Client: The target is tRNA (guanosine(18)-2'-O)-methyltransferase: MTPERWRKINAVLDRRQPDLTVLMERVHKWHNFSAVLRSCDAVGVLEAHLVPAAHGIPEDKNPSRPTAATSGSAAKWVGVRLHPDTPAAFAELRARGFIVYAAHFSPVAVDYREVDYTQPTCILLGTEKWGVTEEAAALADGHIVIPMMGMVQSLNVSVAAAVILFEAQRQRMRLGMYDGSRLEPALRQRLLFEWAYPDWAERCRKEGRDYPPLGPEGEILW

The starting minibinder is: MIELYAVIDLGDDEHEWESDVEVHGEELRIIIDGTAEEAKALMRRFLRSFGVDADPVEFEVYLN

Predicted structure:
């Protein structure tokens, strides 16, 4: 463990936003999924949510899978919670106090910049081809759009996610929400060990043992 | 709540029995609520949605 890595891990954990998240409904293209997670990491999202596509989605699968970047991508710093269906995802998000805004064109949609993202907020994203489902749009607490001033009607889903998430970051920065830890202390301590010592964390989990405490310089206190 | 920790390889090939599924160039922390059987089924559905063959993938289930 270098002092630089220790400082970086602590700084990033102190900027995590446990009350900002995304819900990806049926996103099944790796490049979109991965890009959304990179934007999530960049703005401090702790955990993203996904409802996997059901068996029987259109047969537009790429026969050659894209190769992702090497280890250390943003995906390992953002947890992904899977839900069996959209109602289950909404039930959990609501129980945790999230307001869910669907990125969805509709007569009631508002400009994404008009939403207060400093409250517990989930951004619901669908696929580029099918959007969010009618069920998800009806369950959402509101609909937001990115105003389009050109010939095209929509952005790539990962680009749209980044635009909305960075507006949320802008608002949260103005309120000082990145100035110190907003994680529950036990969760922060758990993540600190997991990020600093991933191999030891895996070993502890396999053995059913609690993580050992860390010293002020990140040393394991056996 | 049940948490699965997996390294998932979406590109190719060799999965070490002891090291779970490896992501091809990506490491994911996957969290699923439910029984162990439900969590494994949902994990397989997730992997298949990206074109990953989940068989014979084994997952470790951790209680949170």

Consultant: All structures and binding outcomes here are computer predictions, not measurements.

Client: What happens with E3Y and F46I? Binder E3 forms a salt bridge with target R190, and F46, on the helix, packs against target F33, L50, P52 and L82.

Consultant: The pair is predicted to be strongly deleterious, with no reliable pose, so the start remains the reference. Isoleucine may underfill that hydrophobic patch, and tyrosine cannot form the salt bridge. Either could be responsible.

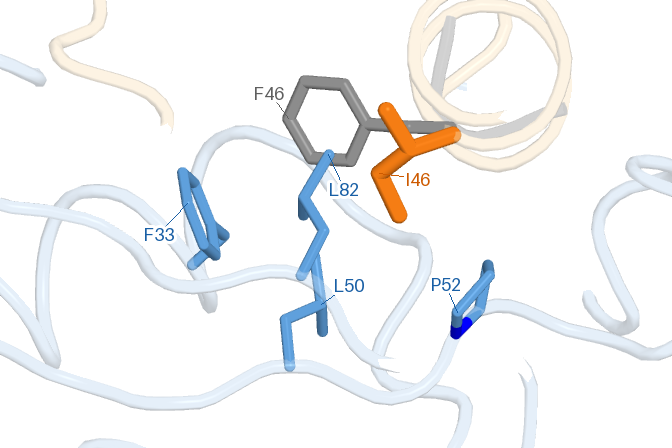
F46I beside target F33, L50, P52 and L82, with the old side chain gray, the new one orange and target residues blue. These views use one predicted model apiece and draw its polar contacts as dashes; the discussion ignores those that don't recur across predictions.

Client: What about D53E with Y62F? Loop residue D53 has no stable contact, while Y62 rests on target R205.

Consultant: This is predicted to be beneficial and becomes the reference. E53 still has no steady partner, and F62 stays on R205, suggesting the hydroxyl is dispensable. Binder F50 gains target V27, while contacts from the binder's ends to target R81 and R190 disappear. None of this clearly explains the gain.

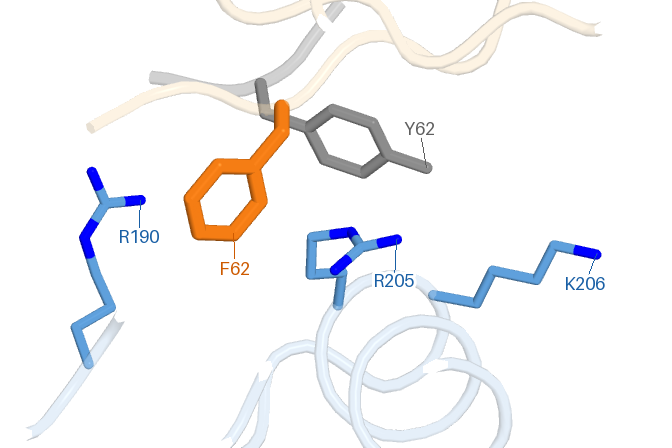
Y62F with target R190, R205 and K206.

Client: And I30F with E60T? Strand residue I30 packs on target V80 and L82. E60 pairs with target R205, touches K206 and lies near the like-charged E202.

Consultant: The variant is predicted to be deleterious and is dropped. F30 touches the same residues, and T60 packs on R205 without a salt bridge. The lost charge pairing or a poorer fit of the ring could be the cost.

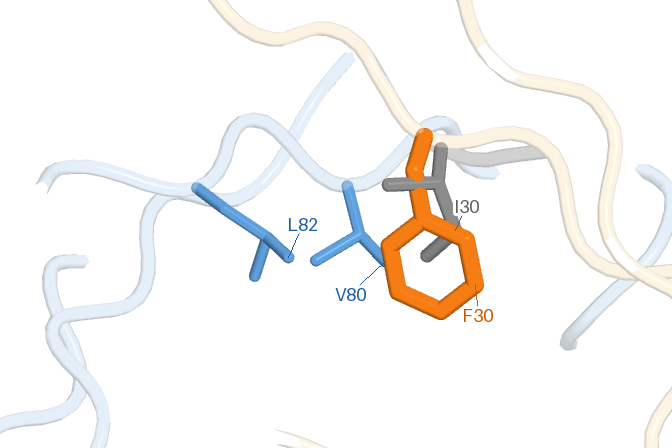
I30F against target V80 and L82.

Client: How does L42I fare? This helix leucine contacts target P52, L82, H83 and P84.

Consultant: It is predicted to be deleterious, so the reference stands. I42 keeps L82 and P84 but loses P52 and H83. Branching nearer the backbone may limit its reach in this pose, and a new salt bridge from binder R29 to target E194 does not compensate.

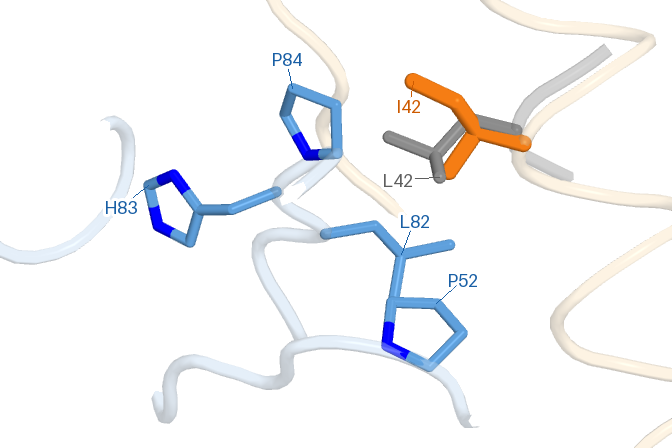
L42I with target P52, L82, H83 and P84.

Client: What of E26P? E26 packs on target W30 and S71 and hydrogen-bonds to G72 and S73.

Consultant: The prediction is neutral, and it is not adopted. The pose shifts and P26 rests on target W77, so ring packing may offset the lost hydrogen bonds.

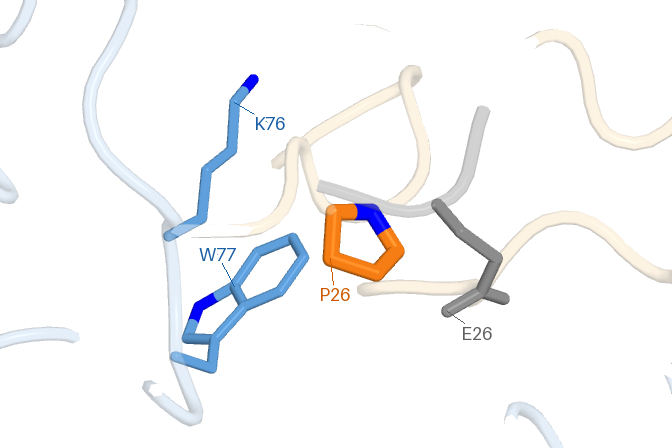
E26P with target K76 and W77, the old binder overlaid on the new pose.

Client: Suppose we combine F50S and E60H. Helix residue F50 lies against target V27, H28, K29, W30 and F33, with a backbone hydrogen bond to R65. E60 pairs with target R205.

Consultant: That is predicted to be strongly deleterious and is discarded. No dependable pose emerges. Serine probably leaves a broad surface uncovered, though the salt bridge is removed too.

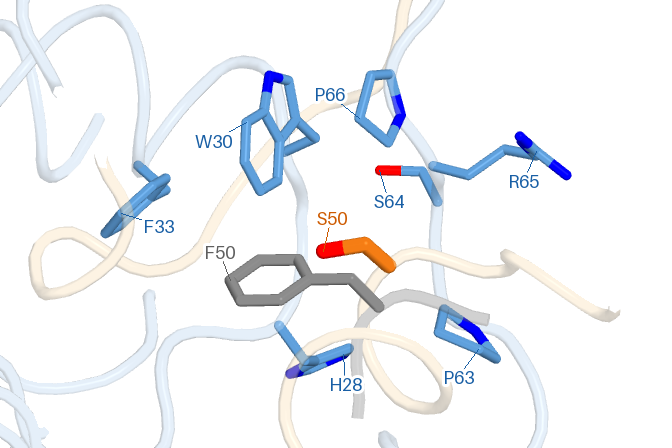
F50S on the reference pose, near target H28, W30, F33 and R65.

Client: And D9A with F46Y? D9 only grazes target R65, while F46 sits among target F33, L50, P52 and L82.

Consultant: The predicted effect is strongly deleterious, without a credible pose, so we keep the reference. A hydroxyl may be hard to bury in that nonpolar patch, but D9A cannot be ruled out.

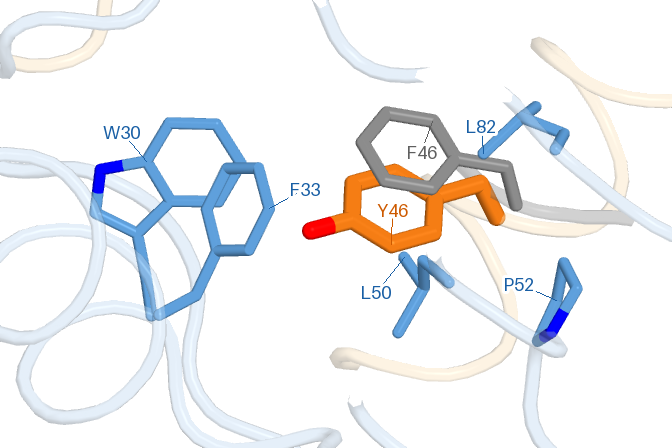
F46Y on the reference pose, among target F33, L50, P52 and L82.

Client: What about I30N and S49V? I30 covers target V80 and L82, and helix residue S49 brushes target H28, P52, A53 and P63.

Consultant: Together they are predicted to be strongly deleterious and are left behind. With no trustworthy pose, I can only infer that a polar amide suits those hydrophobic partners poorly, or that valine crowds the helix.

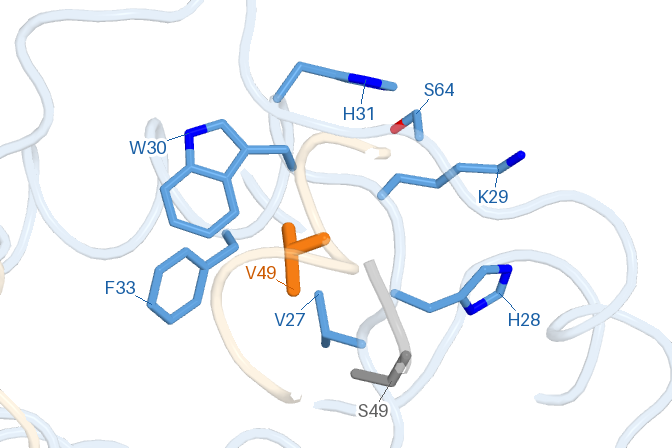
S49V on the reference pose, near target H28, K29, W30 and F33.

Client: How about F50H with E60A? F50 covers target V27 through W30 and F33, and E60 pairs with target R205.

Consultant: This is predicted to be strongly deleterious, with no settled pose, and is not kept. Histidine retains a ring, but a smaller, more polar one that may pack less well. With E60 changing too, the cause is ambiguous.

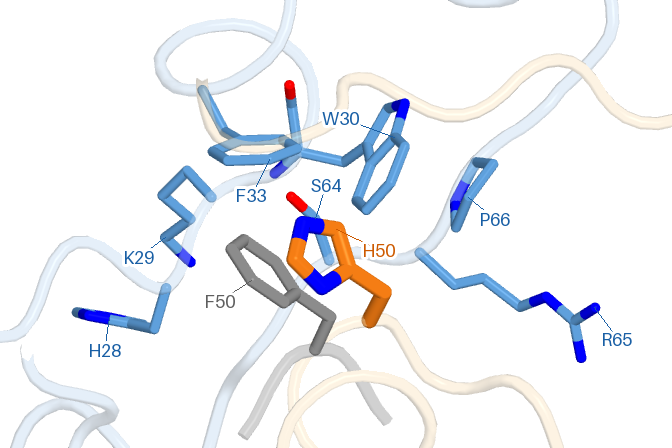
F50H on the reference pose, near target H28, K29, W30 and F33.

Client: What do D20E and V52I do? Strand residue D20 lightly touches target R5, and loop residue V52 grazes target R65 and P66.

Consultant: They are predicted to be strongly beneficial, giving a new reference. The pose shifts: E20 just reaches target R205, and I52 has no steady contact. Binder E16 gains a salt bridge to target R81, and binder V23 and H24 pack on target W30. Binder E3 loses target R190, and F50 loses target V27. The gain probably comes from the repositioning, which neither mutation can claim alone.

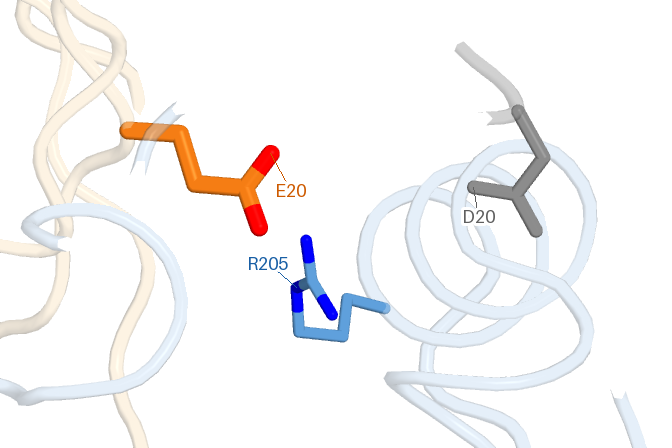
D20E with target R205, the old binder overlaid on the new pose.

Client: And V23E with F50K? V23 packs on target W30, and F50 on target H28, K29, W30 and F33.

Consultant: The combination is predicted to be strongly deleterious, lacks a reliable pose and is dropped. Both mutations put charges where nonpolar side chains met W30, which plausibly disrupts that packing.

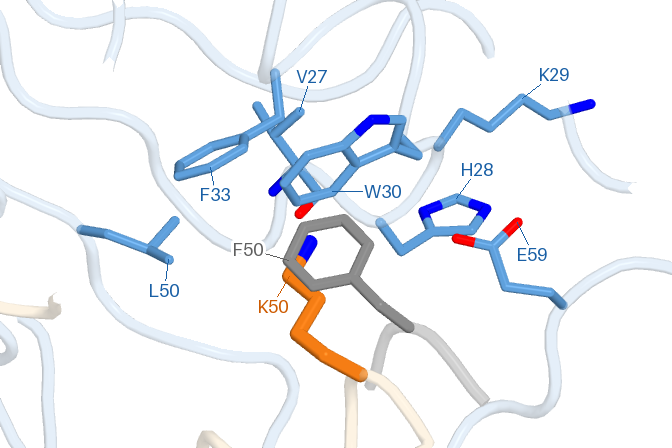
F50K on the reference pose, near target H28, K29, W30 and F33.

Client: What about E27L with L42I? Strand residue E27 makes a backbone hydrogen bond with target K76, and L42 contacts target P52, L82, H83 and P84.

Consultant: This pair is predicted to be beneficial and becomes the reference. L27 keeps the bond and adds packing on K76, while I42 again loses P52 and H83. Binder Y5 and F62 gain target K206 and G208, respectively. Since L42I alone was deleterious, E27L may be the helpful mutation, but the reference has changed since then.

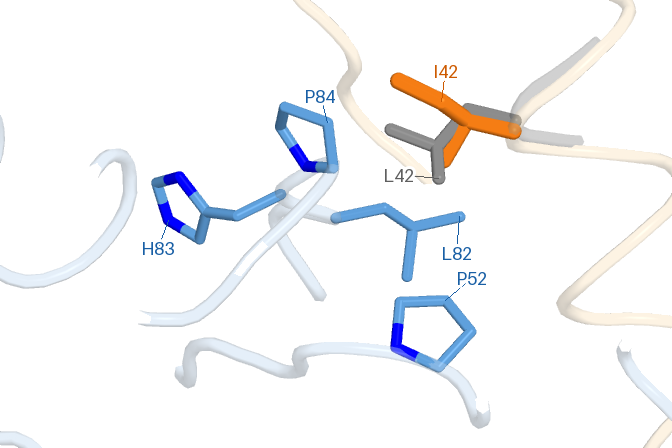
L42I beside target P52, L82, H83 and P84.

Client: How does S49T do? S49 makes only glancing contact with target H28 and G56.

Consultant: It comes out neutral in the prediction, so S49 stays. T49 packs on H28, but binder F50 loses target K29, perhaps an even trade.

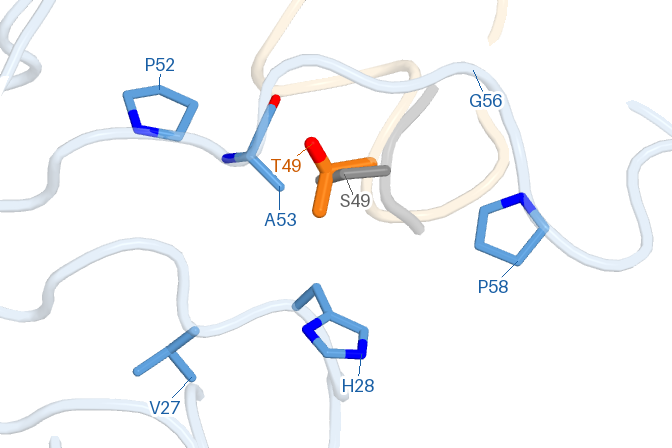
S49T near target H28, P52, A53 and G56.

Client: And L27M? L27 packs on target K76 and hydrogen-bonds to its backbone.

Consultant: This is predicted to be neutral, and L27 is retained. M27 keeps the bond but loses the packing, while binder R45 regains packing on target P52. Leucine's particular fit against K76 therefore seems inessential.

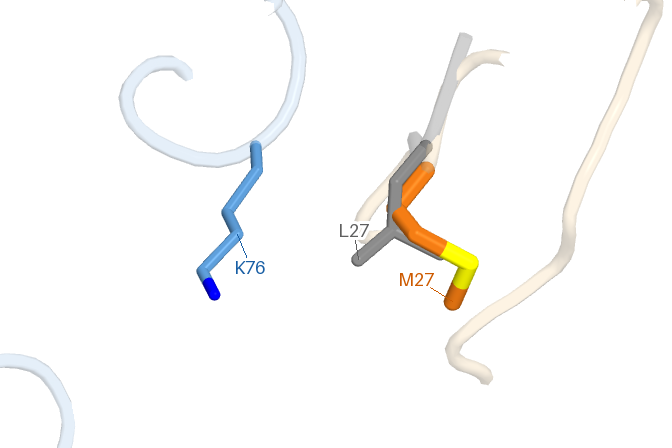
L27M beside target K76.

Client: What about E16L with F46P? E16 forms a salt bridge with target R81, and F46 packs on target F33, L50, P52 and L82.

Consultant: The variant is predicted to be strongly deleterious, with no convincing pose, and is set aside. Proline removes the aromatic ring and may distort the helix, while leucine gives up the salt bridge. Either could matter.

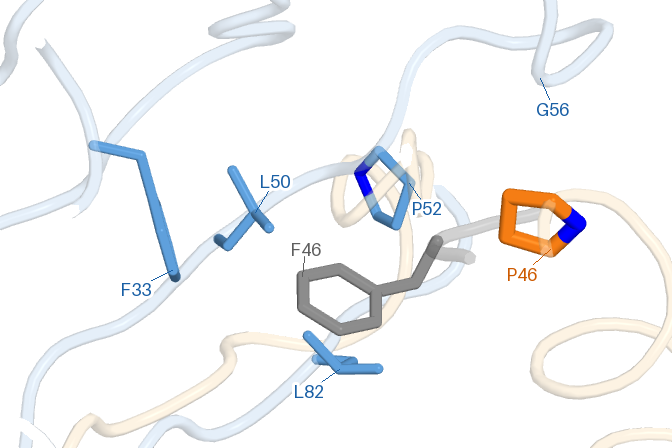
F46P on the reference pose, among target F33, L50, P52 and L82.

Client: And R48E? This helix arginine skims target H55, G56, I57 and P58.

Consultant: It is predicted to be beneficial and is carried forward. E48 only brushes G56. Elsewhere, binder I2 packs on target P66, E22 forms a backbone hydrogen bond with target T67, and Y5 gains target R205, while F62 loses target R205 and G208. The benefit may be indirect, since E48's own contacts do not explain it.

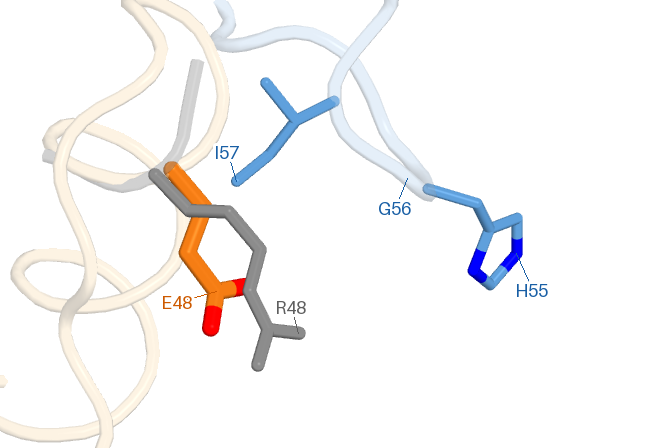
R48E near target H55, G56 and I57.

Client: Which design is best overall?

Consultant: The one carrying D20E, E27L, L42I, R48E, V52I, D53E and Y62F. Its modelled interface is confident, and it is predicted to bind far better than the start: MIELYAVIDLGDDEHEWESEVEVHGELLRIIIDGTAEEAKAIMRRFLESFGIEADPVEFEVFLN

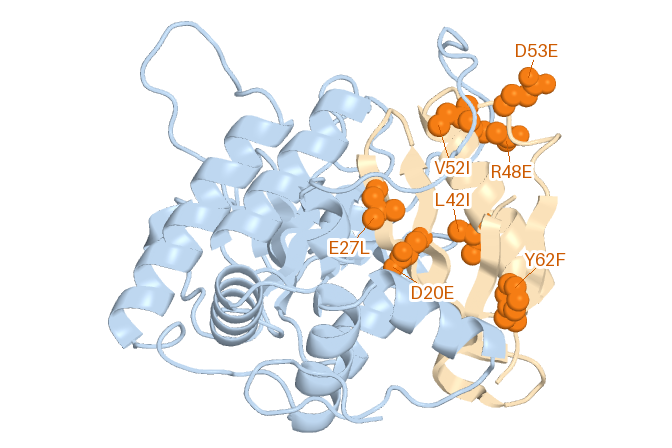
The whole final complex, with the target pale blue, the binder pale orange and side chains that differ from the start as orange spheres.

Client: So what does this target want from a binder?

Consultant: The predictions favor a binder strand whose backbone, at R29 and I31, pairs with target V80 and L82, with aliphatic I30 and I32 packing alongside. On the helix, they favor phenylalanine at 46, against target F33, L50, P52 and L82, and at 50, against target V27 through W30 and F33. Every variant replacing either fared far worse, although each carried a second mutation.

Around that core, the favored design covers target W30 with binder V23, H24 and L28. Its acidic residues meet the target's basic ones: E16 and D33 with R81, E18 with R190, E20 with R205, and E3 with K206. Binder position 27 accepts leucine or methionine, 49 accepts serine or threonine, and glutamate is favored over arginine at 48.

The predictions argue against smaller, more polar or helix-breaking residues at 46 and 50 and, more tentatively, against charge at 23 or a polar or bulky residue at 30.